**Computed substitutions in a nanobody against a TetR-like C-terminal domain**

The target is the TetR-like C-terminal domain-containing protein from Streptosporangiaceae, and the binder is a nanobody.

Target sequence: MPDRIAGWERLFDHVDRHHRLYAALLGRRGDPSFSARLREHCVELARDRLRNVRDHNASDTGQEMPPGELELVFAANLTLTAIIWWLEQHRPLPARQMAEAVVRFATQGYFGALSLDVLPPRP

Starting nanobody: QVQLVESGGGSVQAGGSLRLSCAASGSTSFLFGMGWFRQAPGKEREGVAALYDLLRKTYYANSVKGRFTVSLDNAKNTVYLQMNSLKPEDTALYYCAAEGFDDFSDPLSDDYDYWGQGTQVTVSA

In silico complex, binder last:
């Protein structure tokens, strides 16, 4: 589905268009309240994605799903870290590729994103 | 994909007040910027107010400063335009727009990705 990464792609496109501002505001002499608000946005982006996935899967369980706050914080900080790295490296990848990489990591972990086998399950 | 629906337009006498609402569906994108625009008959569409919540900043056209206030209700995914001390020259079709952010030097430009259908405001003398 094209909307699987649409929110992330819009975010990276937006950061790309305004990269000098974002680099200044997220840099060492930046604005901590800007960083905090961007993180909050990334949490909402992840929450919207989780909600959409759960809506598509609603007939699969019927059980009330946990809110996933810890996992949303992980996804938000992954996204923020990806933005900062991208700006520091002078945006070496297109925005769409950044969005795809972040979403792949968030859904599969870093072994899955690198096409590596996972560890075998415990006995 | 964002769909925007304006409401709250109507007719009012000069000096009166109206509050416009713009409800968004789909993704929550007002963080990337939103604007209120208007187009009077025979005139070009002009930016009225813009909000960039990420920076806690609002912007207003000189013609409406002090009279209009833009605000956001994140819980309802809705933005508002409070219009006070209305004048006949405020008569126009008012549009909500979302996901614009060309640069901070021109936040009232009409470079926005999504647009509502508009709601009519008529101010009689």
């Amino acid at each position: 589905m094209p909307d699987r990464i649409a929110g992330w792609e819009r975010l990276f496109d937006h950061v790309d268009r305004h990269h000098r501002l974002y680099a200044a505001l997220l840099g060492r002499r930046g604005d901590p309240s800007f960083s905090a608000r961007l993180r909050e946005h990334c949490v909402e982006l992840a929450r919207d994605r989780l909600r959409n996935v759960r809506d598509h899967n609603a007939s699969d369980t019927g059980q009330e799903m946990p809110p996933g706050e810890l996992e949303l914080v992980f996804a938000a900080n992954l996204t923020l870290t990806a933005i900062i790295w991208w700006l520091e490296q002078h945006r070496p990848l297109p925005a769409r590729q950044m969005a795809e990489a972040v979403v792949r990591f968030a859904t599969q972990g870093y072994f899955g994103a690198l096409s590596l086998d996972v560890l075998p399950p415990r006995p | 994909q964002v769909q925007l629906v304006e409401s709250g337009g109507g007719s009012v006498q000069a000096g009166g007040s109206l509050r416009l609402s713009c409800a968004a569906s789909g993704s929550t994108s007002f963080l990337f910027g939103m604007g209120w625009f208007r187009q009077a008959p025979g005139k070009e569409r002009e930016g009225v107010a813009a909000l960039y919540d990420l920076l806690r900043k609002t912007y207003y056209a000189n013609s409406v400063k002090g009279r209009f206030t833009v605000s956001l209700d994140n819980a309802k995914n809705t933005v508002y335009l409070q219009m006070n001390s209305l004048k006949p020259e405020d008569t126009a079709l008012y549009y909500c727009a979302a996901e614009g952010f060309d640069d901070f030097s021109d936040p009232l430009s009409d470079d926005y990705d999504y647009w509502g259908q508009g709601t009519q405001v008529t101010v009689s003398a």

Every structure and every verdict on binding below is computed from a modelled interface; none has been measured.

Round 1 changes two phenylalanines in the starting nanobody, F30D in the first binding loop (CDR1) and F101A in the third (CDR3). Residues are numbered straight along each chain. The model can't place the starting nanobody dependably, so what either ring touches is unknown. The pair F30D and F101A is expected to weaken binding, and the start remains the incumbent. The variant has no dependable pose either, so the contacts offer no explanation.

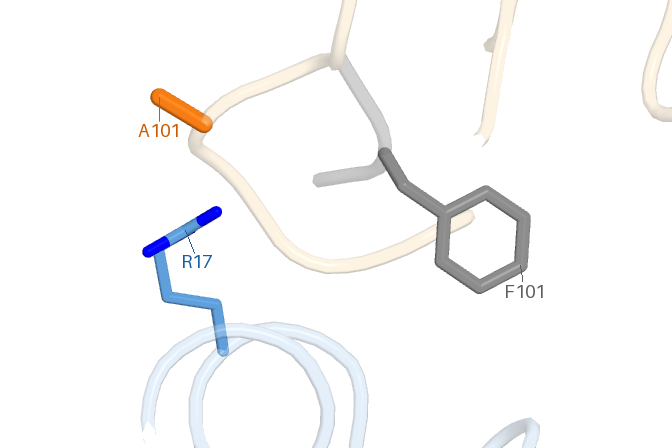
F101A in close-up, with the old binder laid onto the new pose: old side chain gray, new one orange, target residue R17 blue. Only one of the repeated predictions is pictured each time, with dashes for its possible hydrogen bonds; the description keeps to bonds found in a majority of the models.

Round 2 makes four substitutions in the start: S27T, F30D and L31I in CDR1, and L55F in the second loop (CDR2). Again, the old contacts can't be read. Now, when it comes to these four together, predicted binding to the target gets better, and the quadruple variant becomes the incumbent. A usable pose appears. The binder's F55 packs against the target's H14, L21, Y22, L25 and F34, while D30 forms a salt bridge with R10. T27 and I31 make only light contact, near D48 and N52 and near H41. A likely reason is that a large aromatic ring suits a greasy patch and an acid suits an arginine, but the round can't divide the credit among the four.

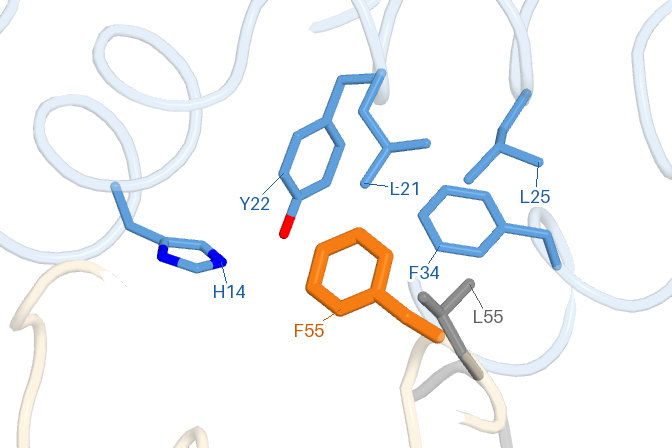
L55F in close-up, with target residues H14, L21, Y22, L25 and F34.

Round 3 substitutes D53P in CDR2, where D53 only grazes the target's R37. After D53P, the binder is predicted to hold on to the target about as tightly as the incumbent does, so the change is not carried forward. P53 grazes R37 just as D53 did. Elsewhere, D102 now packs on R10 while F55 loses its contact with H14. The likely reason for the tie is that a residue with so light a touch has little to lose.

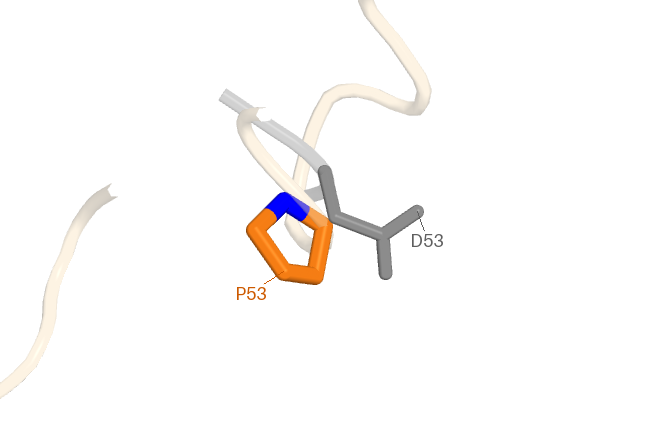
D53P in close-up; no target residue lies close enough to be drawn.

Round 4 substitutes F32G in CDR1. F32 packs against the target's L11, H14 and H41. F32G is expected to weaken binding greatly, and the incumbent stays. The variant has no dependable pose. Glycine has no side chain to fill the space of the ring, which probably accounts for much of the loss.

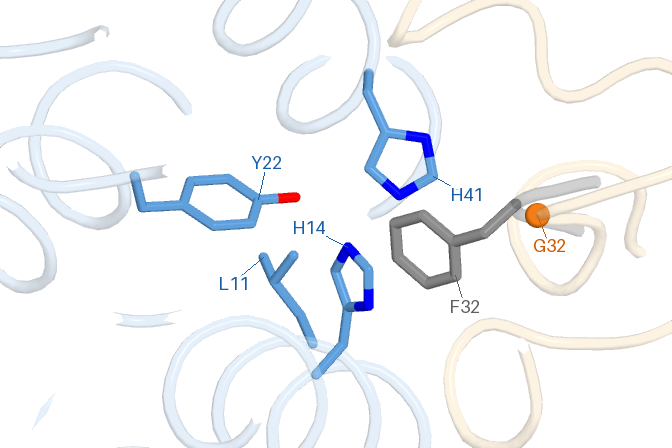
F32G in close-up, with target residues L11, H14, Y22 and H41.

Round 5 substitutes F104G in CDR3, where F104 packs on the target's H18. Now, when it comes to F104G, predicted binding to the target gets worse, and the incumbent stays. The pose is no longer dependable. Glycine gives up the ring's packing and also makes the loop more flexible; either could contribute, and this round can't tell them apart.

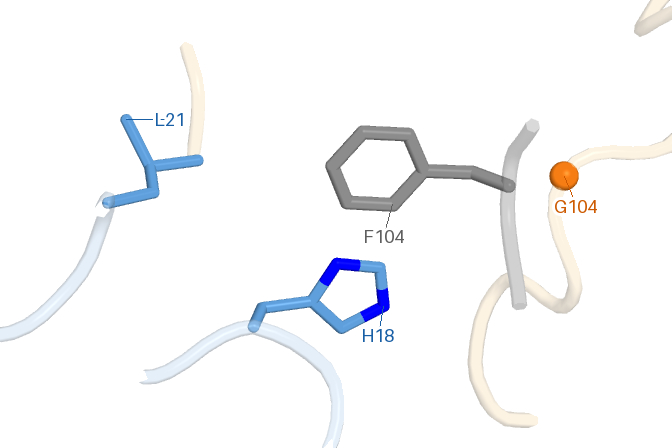
F104G in close-up, with target residues H18 and L21.

Round 6 brings back F101A, this time alone and in the current incumbent. Here F101 packs on the target's R10, L11 and H14, and its backbone hydrogen-bonds to R17. After F101A, the binder is predicted to hold on to the target more tightly than the incumbent does, and the variant takes over. A101 itself has no steady contact, but the neighboring D102 now packs on R17 and forms a salt bridge with it. The smaller side chain may leave room for that pairing of opposite charges.

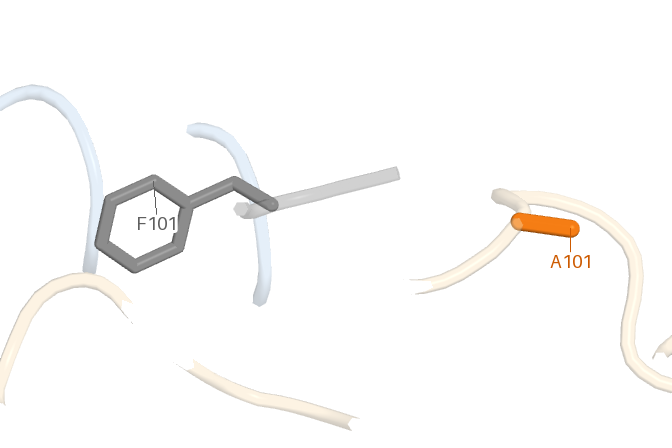
F101A in close-up, with the old binder laid onto the new pose; no target residue lies close enough to be drawn.

Round 7 pairs two CDR3 substitutions, F104E and S109G. F104 packs on the target's H18 and L21; S109 has no steady contact. The pair F104E and S109G is expected to improve binding, and it becomes the incumbent. Neither new residue touches the target steadily. Instead, T27 packs on D48, the backbone of D53 hydrogen-bonds to R37 and F55 adds H18 to its packing, while D102 keeps its salt bridge with R17 but packs on it less. The ring at 104 therefore seems dispensable in this setting. Why glutamate fares better than round 5's glycine is unclear, since S109G and the changed background are also in play.

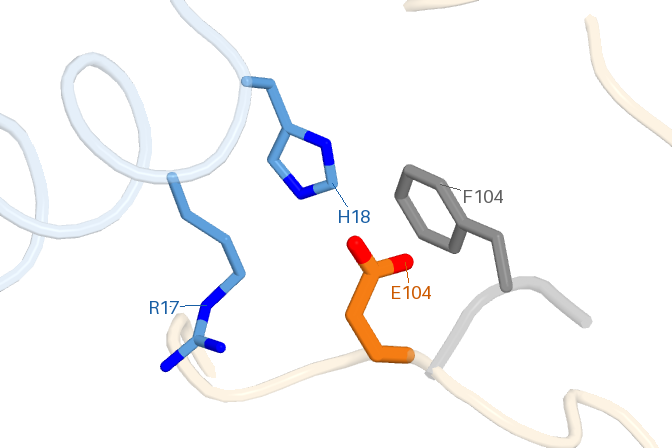
F104E in close-up, with the old binder laid onto the new pose and target residues R17 and H18.

Round 8 pairs D30Q and F32H, both in CDR1. D30 holds its salt bridge with the target's R10, and F32 packs on L11, H14 and H41. Now, when it comes to D30Q with F32H, predicted binding to the target gets much worse, and the incumbent stays. No dependable pose remains. Glutamine has no charge to offer R10, and histidine is smaller and more polar than phenylalanine; either change could do harm, and the round doesn't separate them.

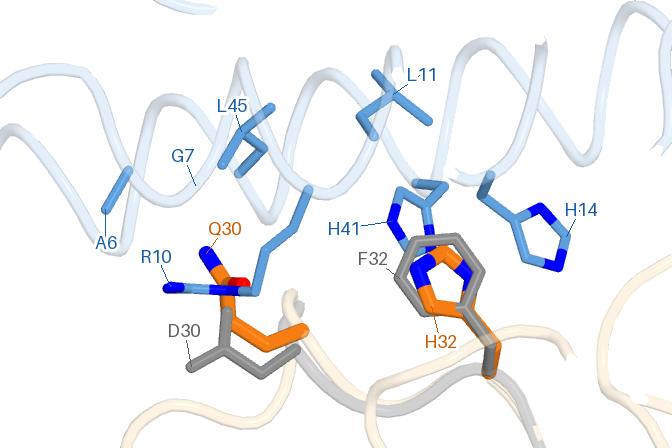
D30Q and F32H in close-up, with the variant laid onto the earlier design's pose and target residues A6, G7, R10, L11, H14, H41 and L45.

Round 9 substitutes F55T in CDR2. F55 packs on the target's H14, H18, L21, Y22, L25 and F34. After F55T, the binder is predicted to hold on to the target far more loosely than the incumbent does, and the incumbent stays. The pose is lost. Threonine is small and partly polar, so it probably can't cover this greasy patch.

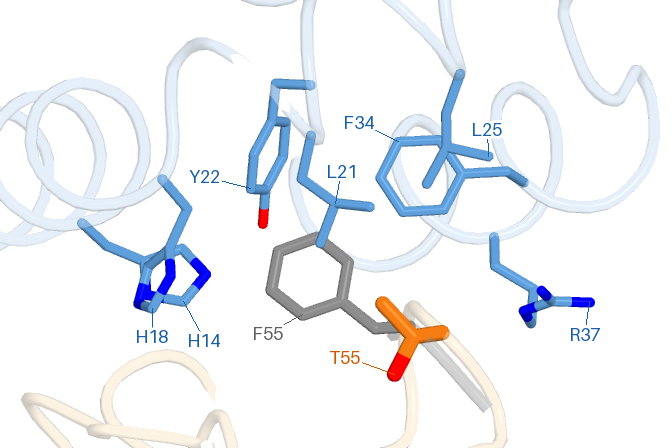
F55T in close-up, with target residues H14, H18, L21, Y22, L25, F34 and R37.

Round 10 substitutes R56W in CDR2. R56 packs on the target's R37 even though the two carry like charges. R56W is expected to weaken binding greatly, and the incumbent stays. With no dependable pose, the contacts don't explain this. Removing a like charge might have been thought helpful; perhaps tryptophan's bulk fits poorly here.

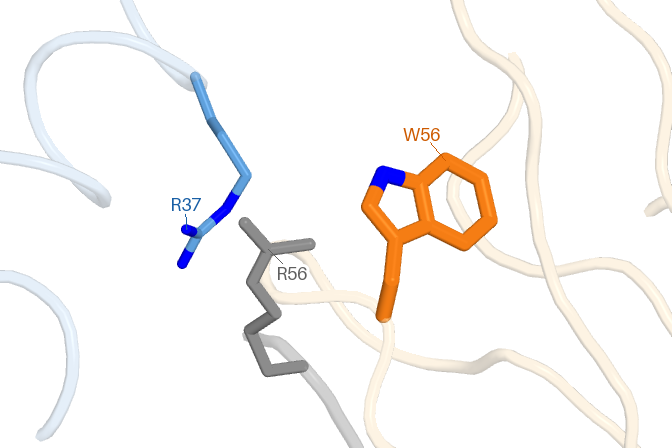
R56W in close-up, with the variant laid onto the earlier design's pose and target residue R37.

Round 11 pairs Y52E and D53P in CDR2. Y52 has no steady contact, and the backbone of D53 hydrogen-bonds to the target's R37. Now, when it comes to Y52E with D53P, predicted binding to the target gets better, and the pair becomes the incumbent. Yet E52 touches nothing steadily, P53 only grazes R37, and L54 no longer packs on Y22 and F34. The contacts don't explain the gain. D53P alone made no difference in round 3, but that was in another background, so Y52E can't be given the credit.

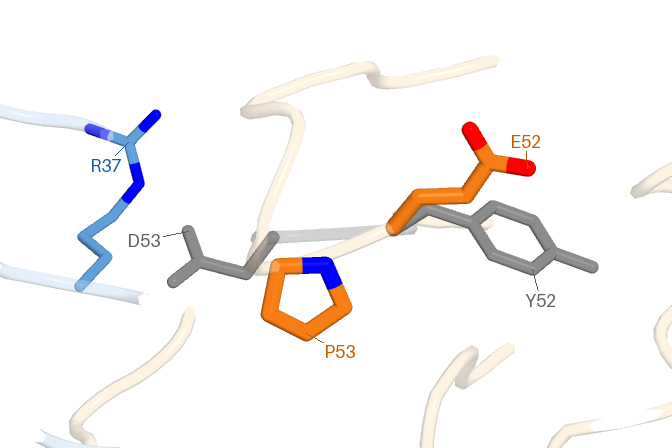
Y52E and D53P in close-up, with target residue R37.

Round 12 pairs F55Y in CDR2 with D103L in CDR3. F55 packs on the same six target residues as in round 9, and D103 hydrogen-bonds to H14 and H18. After F55Y and D103L, the binder is predicted to hold on to the target far more loosely than the incumbent does, and the incumbent stays. The pose is lost. Leucine can't make the side-chain hydrogen bonds that aspartate can, and tyrosine brings a polar hydroxyl to a greasy patch; which matters more is unresolved.

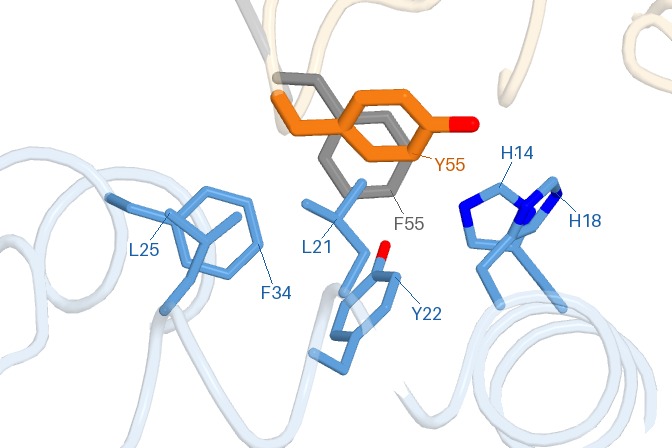
F55Y in close-up, with target residues H14, H18, L21, Y22, L25 and F34.

Round 13 combines T28G and I31L in CDR1, P53A in CDR2 and D103A in CDR3. The backbone of T28 hydrogen-bonds to the target's D48, I31 grazes H41, P53 grazes R37, and D103 bonds to H14 and H18. The four together are expected to weaken binding greatly, and the incumbent stays. No dependable pose remains. Alanine, like leucine, lacks the polar group of D103, a plausible contributor, but the blame can't be assigned.

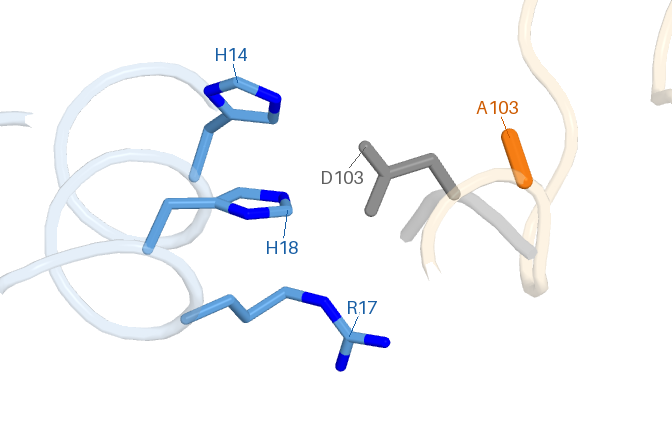
D103A in close-up, with the variant laid onto the earlier design's pose and target residues H14, R17 and H18.

Round 14 combines S29A and I31W in CDR1 with L54P and F55Y in CDR2. S29 hydrogen-bonds to the target's D48 through its side chain, and to H41 and D48 through its backbone, while packing on E44 and L45. I31 grazes H41, L54 packs on R37 and L38 and bonds to R37 through its backbone, and F55 covers its usual patch. Now, when it comes to this set, predicted binding to the target gets much worse, and the incumbent stays. The pose is lost. Alanine has no hydroxyl to bond with D48, one possible cause among four changes.

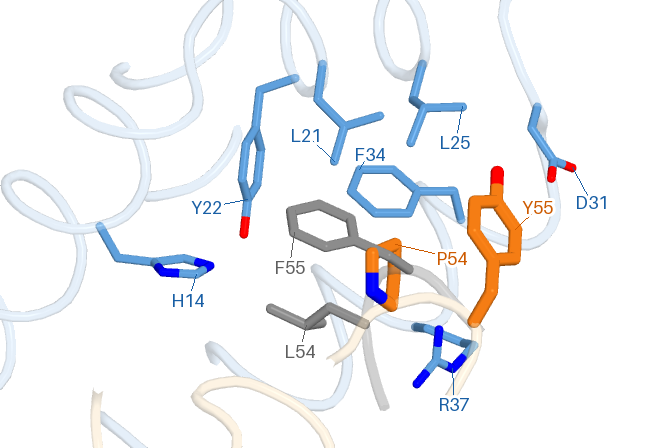
L54P and F55Y in close-up, with target residues H14, L21, Y22, L25, D31, F34 and R37.

Round 15 combines T27S, S29T and F32M in CDR1 with K57F in CDR2. T27 packs on the target's D48, S29 and F32 keep the contacts already described, and K57 grazes L21. After these four, the binder is predicted to hold on to the target far more loosely than the incumbent does, and the incumbent stays. No dependable pose remains. Methionine is greasy but not aromatic, so it may be a poor stand-in for F32, though the other three changes could share the blame.

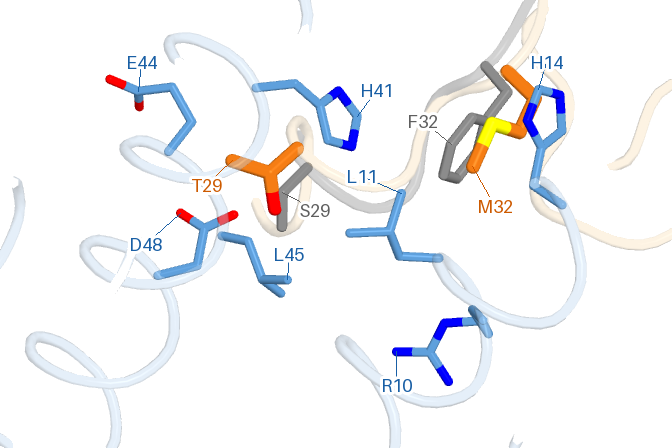
S29T and F32M in close-up, with the variant laid onto the earlier design's pose and target residues R10, L11, H14, H41, E44, L45 and D48.

Round 16 pairs F55L in CDR2 with A101F in CDR3. F55 packs on its six target residues, and A101 on R10 and H14. The pair F55L and A101F is expected to weaken binding greatly, and the incumbent stays. This time contacts can be read: L55 keeps L21, Y22 and F34 but not H14, H18 or L25, and F101 packs on R17. D102 loses its salt bridge with R17, D103 its bond to H18, and L54 its packing on R37. A smaller side chain at 55 and a bulkier one at 101 both fit this loss, but they aren't separated.

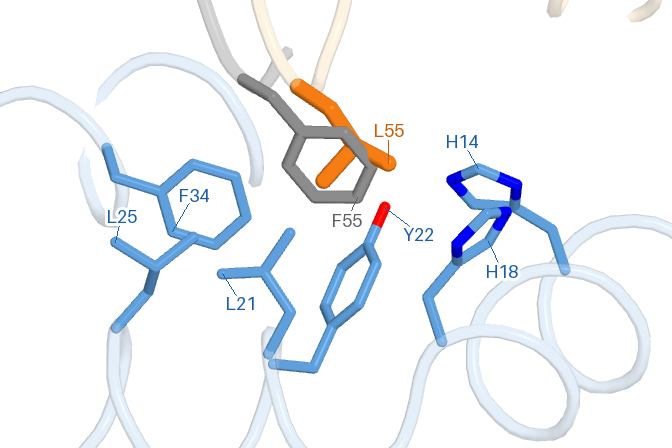
F55L in close-up, with target residues H14, H18, L21, Y22, L25 and F34.

The best design overall is the one from round 11, predicted to bind far better than the start.

Best design: QVQLVESGGGSVQAGGSLRLSCAASGTTSDIFGMGWFRQAPGKEREGVAALEPLFRKTYYANSVKGRFTVSLDNAKNTVYLQMNSLKPEDTALYYCAAEGADDESDPLGDDYDYWGQGTQVTVSA

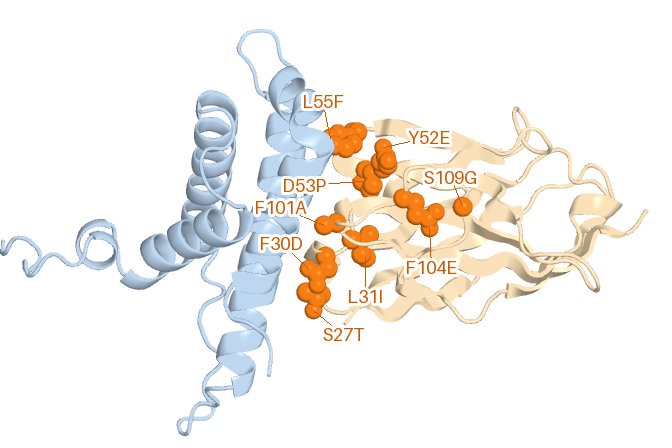
The whole complex, with the target pale blue, the binder pale orange and the side chains that differ from the start shown as orange spheres.

This target presents a helical surface where greasy residues sit among arginines and histidines, and the predictions favor a binder that answers both. Position 55 carries the greasy contact and favors phenylalanine: threonine alone fails badly, and tyrosine and leucine fail in combinations. Position 32 also favors phenylalanine, with glycine failing alone and histidine and methionine failing in company. Acids suit the basic residues: D30 faces R10, D102 faces R17, and D103 bonds to H14 and H18. The evidence for keeping D30 and D103 comes only from combined changes, and D102 was never varied.

Around the target's D48, T27, T28 and S29 make a polar edge that is best left alone, though no round tests them singly. L54 and R56 lie along R37, and tryptophan at 56 is to be avoided. Position 101 favors a small residue once the rest of the interface is in place. Position 104 needs no aromatic ring, although glycine did poorly there in an earlier background. Position 53 tolerates proline. Above all, the predictions advise against trimming or adding polarity to the two key rings, F32 and F55.